Researcher: The target is heme oxygenase from Flavobacterium: MSVENLKTDEVGSITFLNNLKAKTSEPHKQLEALPISMSIIAPTITVEEYALYLSLMHDVVQNLENDIYPILQEEIADLDERKKAQQILSDLKVAGSEKKQTVSPFKNASEMSVAFAMGIMYVVEGSTLGGRFILKNVQKNLGYNEEKGASYFSGYGNKTGSFWKKYLNSLTEFESKTNSHEEIIAGADYAFRVIGKHLSENSTL

The starting minibinder is: FDVEEVKRLVDEAFEEYKKLPYPYDIYEAIVELEDEFLSLEKWKNGGAAEDPEKRRQLERGFAKLKRRTEATIRYLRQ

Computed backbone of the complex, before any changes:
Amino acid sequence: MSVENLKTDEVGSITFLNNLKAKTSEPHKQLEALPISMSIIAPTITVEEYALYLSLMHDVVQNLENDIYPILQEEIADLDERKKAQQILSDLKVAGSEKKQTVSPFKNASEMSVAFAMGIMYVVEGSTLGGRFILKNVQKNLGYNEEKGASYFSGYGNKTGSFWKKYLNSLTEFESKTNSHEEIIAGADYAFRVIGKHLSENSTL
Amino acid sequence: FDVEEVKRLVDEAFEEYKKLPYPYDIYEAIVELEDEFLSLEKWKNGGAAEDPEKRRQLERGFAKLKRRTEATIRYLRQ
């Protein structure tokens, strides 16, 4: 058995995912370097900082579920199981906050291709992994847990890693079928920059 | 099997990862260790420890997770 015969699709998928990661690395790092992003992993996190972050991320997640998920419904079979906006609202209530209005940071969803929307989804789904580190911080320093105040950052519970892998499989299968890597990368870059802008412009940190 | 020991080891893997500058690949592996811990804990708490065969499976699962977590911690400390 030759390496070429067994691994052609795997090599192509690995190359695509590595390229996606590399080409979106800069806006990803910029988002993580924001004061509000750093506050949620700091031992000095306050309930006010946590609630602010949740409120801003609720805008992102609700916008995704309302406007982006419909674009993806023929490519991603389990979107109903990936809805998370209600968990954020529940966590905000525990933190003593109420979400009054929702804004939509992602613009012109009706004009987006499936490939571009898949890139946006990659960013938001990938955040469920980093969310587990946030979960541990808020458990330790604010006393929240998966059932009280931190259900959003629990991700998909014990299925978080497998849901991420399943998404990556759907993404790489779509890219291989459509040769759409550049547009997927553009969607992910857009998502990192839009989320970063939303956080930086609406935080007092 | 000592569930709290395995939990402490998984938590330690998260702490060791935080010391590193951005190794995205191992990041997924850390979350997977905790997911498996949560799966085993849920199964145990749902009554599997009462059935002798399922209890043996739980013991093997926690032992395997302990070894994987210890190996991950050693890797992160290099």
């Amino acid at each position: 058995m030759s390496v070429e015969n067994l691994k052609t699709d795997e090599v192509g998928s690995i190359t695509f995912l590595n390229n996606l990661k590399a080409k979106t690395s800069e806006p990803h790092k910029q988002l993580e370097a924001l004061p509000i992003s750093m506050s949620i992993i700091a031992p000095t996190i306050t309930v006010e900082e946590y609630a602010l972050y949740l409120s801003l991320m609720h805008d992102v997640v609700q916008n995704l579920e309302n406007d982006i998920y419909p674009i993806l419904q023929e490519e991603i079979a389990d979107l109903d199981e990936r809805k998370k906006a209600q968990q954020i609202l529940s966590d905000l209530k525990v933190a003593g906050s109420e979400k009054k209005q929702t804004v939509s940071p992602f613009k012109n969803a009706s004009e987006m291709s499936v490939a571009f929307a898949m890139g946006i989804m990659y960013v938001v789904e990938g955040s469920t992994l980093g969310g587990r580190f946030i979960l541990k911080n808020v458990q330790k320093n604010l006393g929240y847990n998966e059932e009280k105040g931190a259900s959003y950052f629990s991700g998909y519970g014990n299925k978080t890693g497998s849901f991420w892998k399943k998404y990556l499989n759907s993404l790489t299968e779509f890219e291989s079928k459509t040769n759409s890597h550049e547009e997927i990368i553009a969607g992910a870059d857009y998502a990192f920059r839009v989320i970063g802008k939303h956080l930086s412009e609406n935080s007092t940190l | 099997f000592d569930v709290e020991e395995v939990k402490r080891l998984v938590d330690e893997a998260f702490e060791e990862y935080k010391k590193l500058p951005y190794p995205y690949d191992i990041y997924e592996a850390i979350v997977e260790l905790e997911d498996e811990f949560l799966s085993l804990e849920k199964w145990k708490n749902g009554g599997a420890a009462e059935d002798p065969e399922k209890r043996r499976q739980l013991e093997r699962g926690f032992a395997k997770l302990k070894r994987r977590t210890e190996a991950t911690i050693r890797y992160l400390r290099q």

Modeller: Every structure and outcome here is a computed prediction rather than a laboratory measurement.

Researcher: How does the binder swap Val31→Ala stack up against the start on predicted binding?

Modeller: Far behind it. Val31, on the binder's second helix, rests against the target's Leu129, Arg132 and Thr160. With alanine, the binder cannot be placed reliably. Losing two methyl groups probably leaves a hollow in that patch. The start remains the incumbent, the design each new swap is made on.

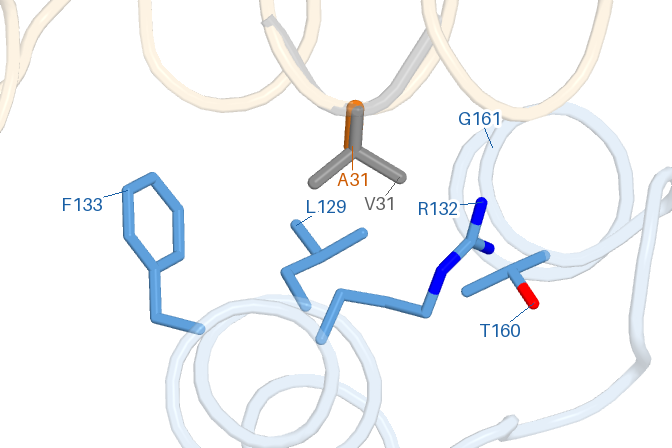
Val31→Ala laid onto the earlier pose, with the old side chain gray, the new one orange and target residues, including Leu129, Arg132 and Thr160, blue. These views use one predicted model apiece and draw its polar contacts as dashes; some don't hold up in repeat predictions, and the text doesn't count them.

Researcher: Does the Glu28→Trp design lose predicted affinity?

Modeller: Yes, it is predicted to, so Glu28 stays. This second-helix glutamate lies against the target's Leu129 and Trp164 and hydrogen-bonds to the latter. Tryptophan touches both and reaches the target's Lys165 and Leu168, but forfeits the hydrogen bond. The wider contact apparently does not compensate.

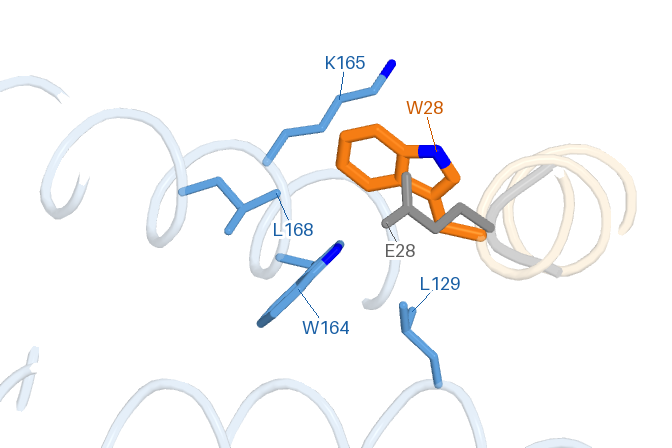
Glu28→Trp with target Leu129, Trp164, Lys165 and Leu168.

Researcher: Could Tyr24→Gln give the binder a tighter modelled hold?

Modeller: Yes, a tighter hold is predicted, and this design becomes the incumbent. Tyr24, early in the second helix, has no consistent partner, and glutamine only grazes the target's Leu129 and Trp164. Binder Tyr27 gains a hydrogen bond to Leu129's backbone, while binder Asp25 loses its salt bridge to target Lys21 and binder Val31 leaves target Arg132. These mixed changes do not clearly explain the gain.

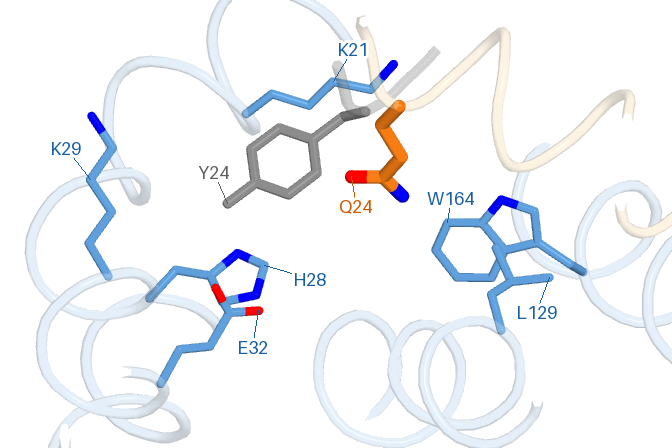
Tyr24→Gln with target residues including Lys21, Leu129 and Trp164.

Researcher: If Glu28→Gly + Glu34→Tyr were built, would it be expected to beat the incumbent at binding?

Modeller: Probably not; it is predicted to fall far short, with no dependable bound structure. Glycine removes the side chain that meets the target's Leu129 and Trp164, and may loosen the second helix. Tyrosine removes the charge with which Glu34, on the same helix, pairs with the target's Arg132 and Lys136. Either swap could be responsible.

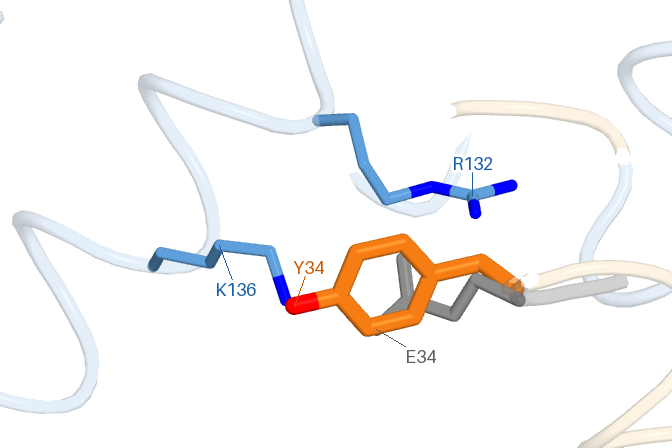
Glu34→Tyr laid onto the earlier pose, with target Arg132 and Lys136.

Researcher: Predict the effect of Tyr27→Thr + Asp35→Gln on complex formation.

Modeller: It is predicted to be disfavoured. At binder position 27, threonine still touches target Leu129 but loses the backbone hydrogen bond and the contact with target Phe133. At 35, glutamine keeps hydrogen bonds to the backbone of target Thr160 and Gly161 and adds one to Gly157, but cannot replace aspartate's salt bridge to Arg132. Both second-helix swaps give something up, so the cost cannot be assigned to one.

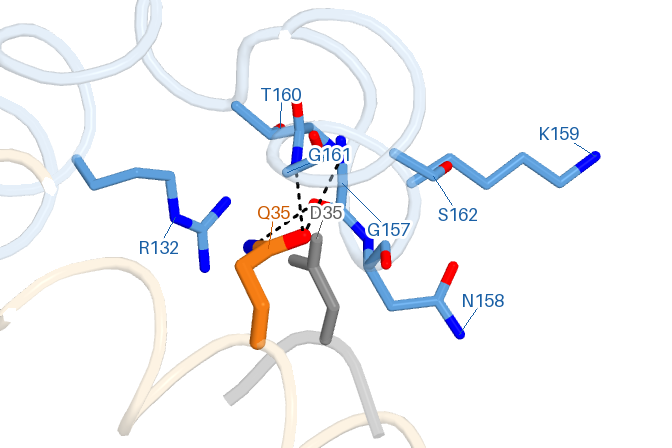
Asp35→Gln with target residues including Arg132, Gly157, Thr160 and Gly161.

Researcher: How does Glu28→Trp + Ser39→Asp compare with the incumbent on modelled binding?

Modeller: Far behind it. Binder Trp28 again lacks the hydrogen bond to target Trp164. Asp39, further along the second helix, keeps serine's bond to target Asn158, while binder Asp11 loses its salt bridge to target Lys136. Tryptophan alone fares worse in the starting design, so it probably contributes, but the contacts leave the size of this drop unexplained.

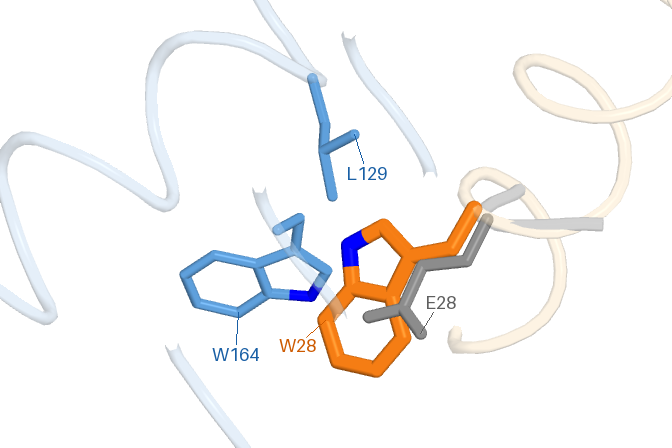
Glu28→Trp with target Leu129 and Trp164.

Researcher: Does Lys64→Arg cost any computed affinity?

Modeller: No, predicted affinity is about the same, and the incumbent stays. Position 64 is on the binder's third helix, where neither positively charged side chain makes lasting contact with the target.

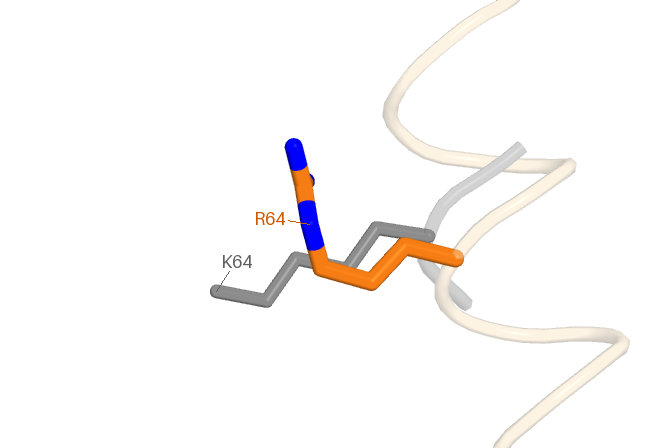
Lys64→Arg, with no target residue close enough to be drawn.

Researcher: Could Phe14→Asn + Lys18→Trp tighten the predicted hold?

Modeller: No, a much looser hold is expected, and the binder's placement becomes uncertain. On the first helix, Phe14 nestles against the target's Arg132, Phe133 and Lys136, and Lys18 leans on Phe133. Small, polar asparagine probably cannot cover that surface, and tryptophan may crowd it, though the two effects cannot be separated.

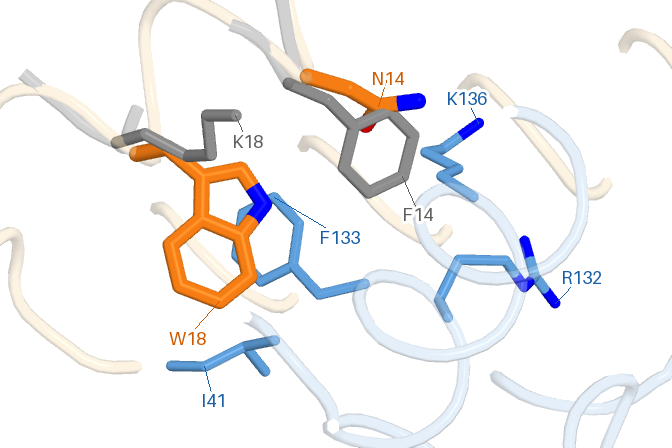
Phe14→Asn + Lys18→Trp laid onto the earlier pose, with target Ile41, Arg132, Phe133 and Lys136.

Researcher: If built, would Glu32→Trp be expected to outbind the incumbent?

Modeller: Probably not; the prediction puts it far short. The binder's Glu32, on the second helix, forms a salt bridge with target Lys165. Tryptophan lies against that lysine and target Gly161 but has no charge, which suggests that the pairing matters more here than added surface.

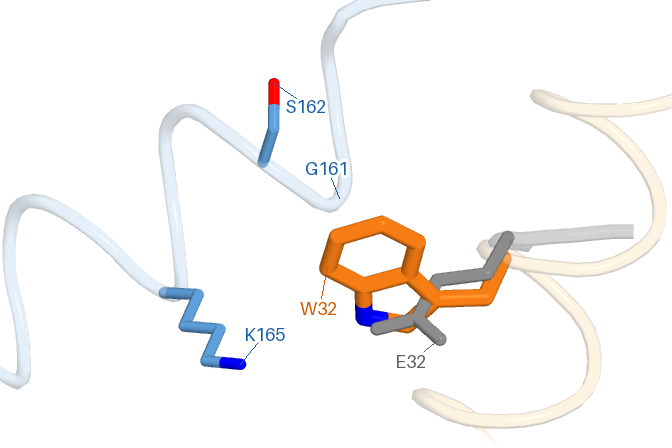
Binder Glu32→Trp with target Gly161, Ser162 and Lys165.

Researcher: What is Ser39→Lys predicted to do to complex formation?

Modeller: It is predicted to leave it about the same, so serine stays. Serine's hydrogen bond to Asn158, in a target loop, gives way to a glancing touch from lysine. That bond therefore seems dispensable.

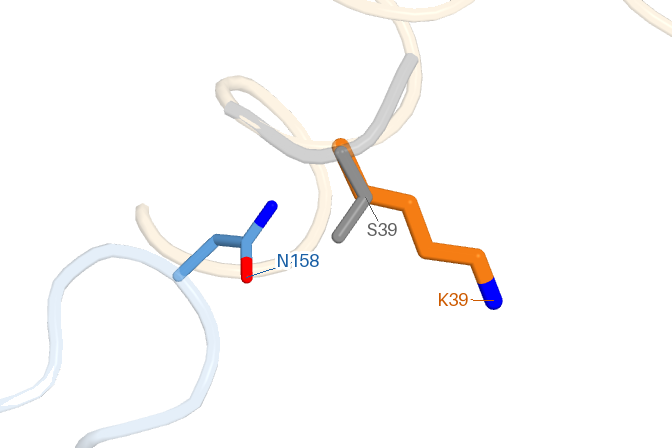
Ser39→Lys with target Asn158.

Researcher: Where does Glu34→Phe stand against the incumbent on predicted binding?

Modeller: Far behind it. Binder Glu34 lies along target Arg132 and forms salt bridges with both it and Lys136. With phenylalanine, no trustworthy bound arrangement emerges. The likely reason is that two positive charges lose a shared partner, which would also fit the design containing Tyr34.

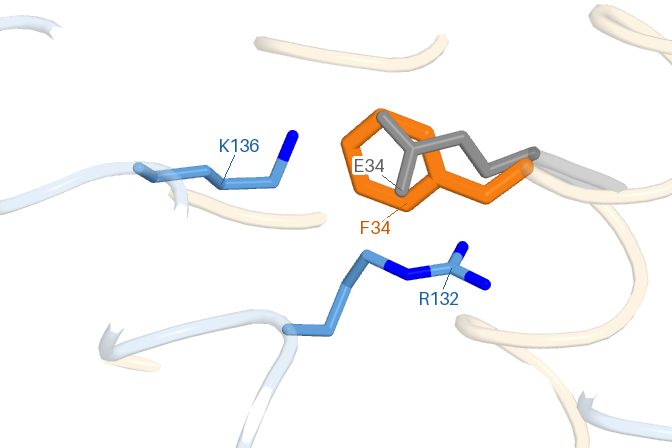
Glu34→Phe laid onto the earlier pose, with target Arg132 and Lys136.

Researcher: Does Glu34→Asp lose modelled affinity?

Modeller: No, it gains predicted affinity and becomes the incumbent. Aspartate, one carbon shorter, keeps both salt bridges while no longer lying along target Arg132. Binder Asp25 regains target Lys21 and binder Val31 regains Arg132, although Tyr27 loses its bond to target Leu129 and Glu28 its packing against target Trp164. The shorter acid may let the helix settle more comfortably.

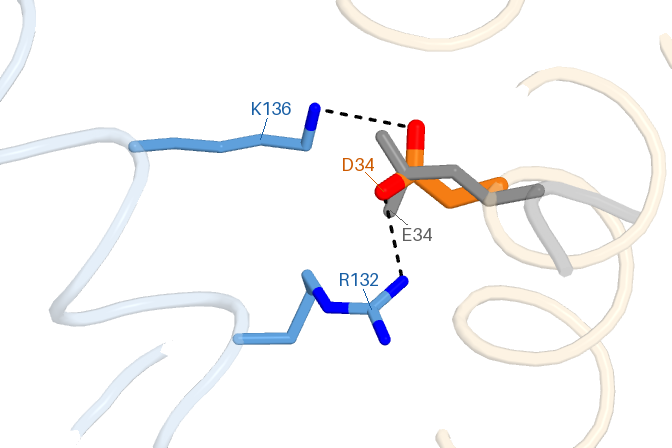
Glu34→Asp with target Arg132 and Lys136.

Researcher: Could Pro23→Asp + Tyr27→Arg give a tighter computed hold?

Modeller: Yes, a tighter hold is predicted, and both swaps carry forward. Like tyrosine, Arg27 contacts the target's Leu129 and Phe133, but it also touches Gly130 and forms a salt bridge with the target's own Glu32. In the binder's loop, Pro23 only brushes that glutamate, and Asp23 has no regular partner. Binder Tyr22 now meets target His28, and binder Gln24 reaches target Lys21 and Tyr122. The new salt bridge is a plausible cause, though this design does not isolate it.

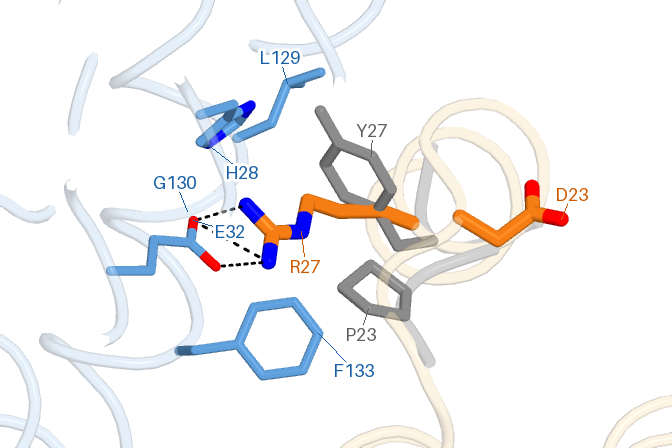
Pro23→Asp + Tyr27→Arg with target His28, Glu32, Leu129, Gly130 and Phe133.

Researcher: Assuming Phe14→Arg + Glu32→Lys were built, would it beat the incumbent on expected binding?

Modeller: Probably not; it is predicted to fall far short. Binder Arg14 still touches target Phe133 and Lys136, but brings a positive charge beside that lysine, which loses its salt bridge to binder Asp11. Binder Lys32 gives up the pairing with target Lys165 and finds no replacement. Both swaps plausibly suffer from offering positive charge to a positive surface.

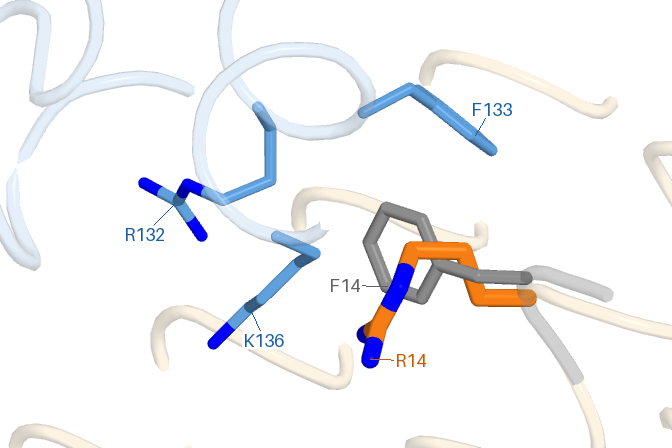
Phe14→Arg with target Arg132, Phe133 and Lys136.

Researcher: Predict how Lys18→Thr + Tyr22→Pro affects complex formation.

Modeller: It is predicted to be favoured, making this the incumbent. Thr18 loses lysine's contact with target Phe133. In the binder's loop, Pro22 loses tyrosine's hydrogen bond and packing with target His28 and merely skims target Glu32. Binder Gln24 leaves target Lys21 and Tyr122 to bond with Gly126's backbone and rest on Leu129. Binder Arg27 lets go of Leu129, while binder Ile30 gains Phe133. Since both swapped positions lose contacts, the benefit may be indirect, perhaps through a reshaped loop, and neither swap can be credited alone.

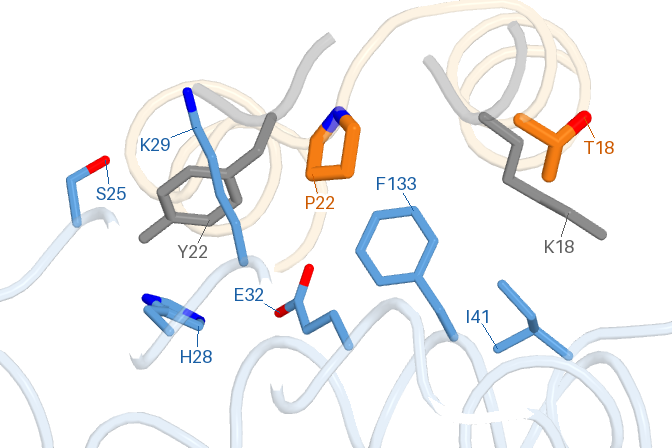
Lys18→Thr + Tyr22→Pro with target residues including His28, Glu32 and Phe133.

Researcher: How does Arg27→Tyr stack up against the incumbent on predicted binding?

Modeller: Far behind it, so arginine stays. Tyrosine lies against the target's Leu129 and Phe133 but cannot form the salt bridge to target Glu32. Binder Gln24 and Ile30 also lose their new contacts, although binder Glu28 gains a hydrogen bond to target Trp164. This single swap shows that arginine matters in this design, probably through its charge.

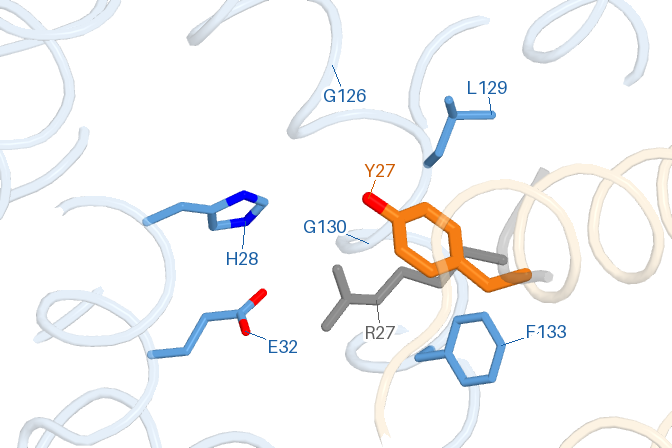
Arg27→Tyr with target residues including Glu32, Gly126, Leu129 and Phe133.

Researcher: Which design is best overall?

Modeller: The one carrying Lys18→Thr + Tyr22→Pro + Pro23→Asp + Tyr24→Gln + Tyr27→Arg + Glu34→Asp. It is predicted to bind far better than the start, with a confidently modelled interface. Its sequence is: FDVEEVKRLVDEAFEEYTKLPPDQDIREAIVELDDEFLSLEKWKNGGAAEDPEKRRQLERGFAKLKRRTEATIRYLRQ

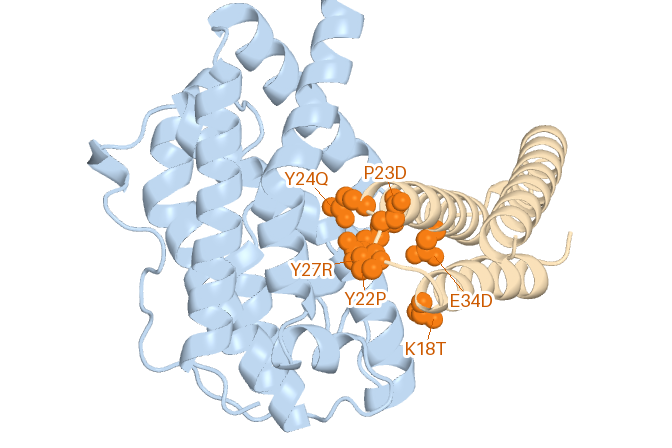
The whole final complex, with the target pale blue, the binder pale orange and side chains that differ from the start as orange spheres.

Researcher: What does this target want from a binder?

Modeller: The predictions favour a nonpolar centre surrounded by matched charges, presented mainly by the binder's second helix with support from the first. In the centre, they favour valine at binder position 31, against target Leu129, Arg132 and Thr160. An aromatic ring at 14 also seems to suit the surface around target Phe133, though that evidence comes only from paired swaps.

Around this, they favour arginine at binder position 27 for target Glu32, an acid at 32 for target Lys165, and an acid at 34, preferably aspartate, for target Arg132 and Lys136. Glutamate at 28 fares better than tryptophan, and glutamine at 24 better than tyrosine. Binder Asp35 looks worth keeping for its salt bridge and backbone hydrogen bonds, though it is never changed alone. Binder positions 39 and 64 tolerate lysine and arginine respectively.

The predictions argue against shrinking the binder's Val31, trading its interface charges for aromatic bulk, or pointing positive side chains at the target's Lys136 and Lys165.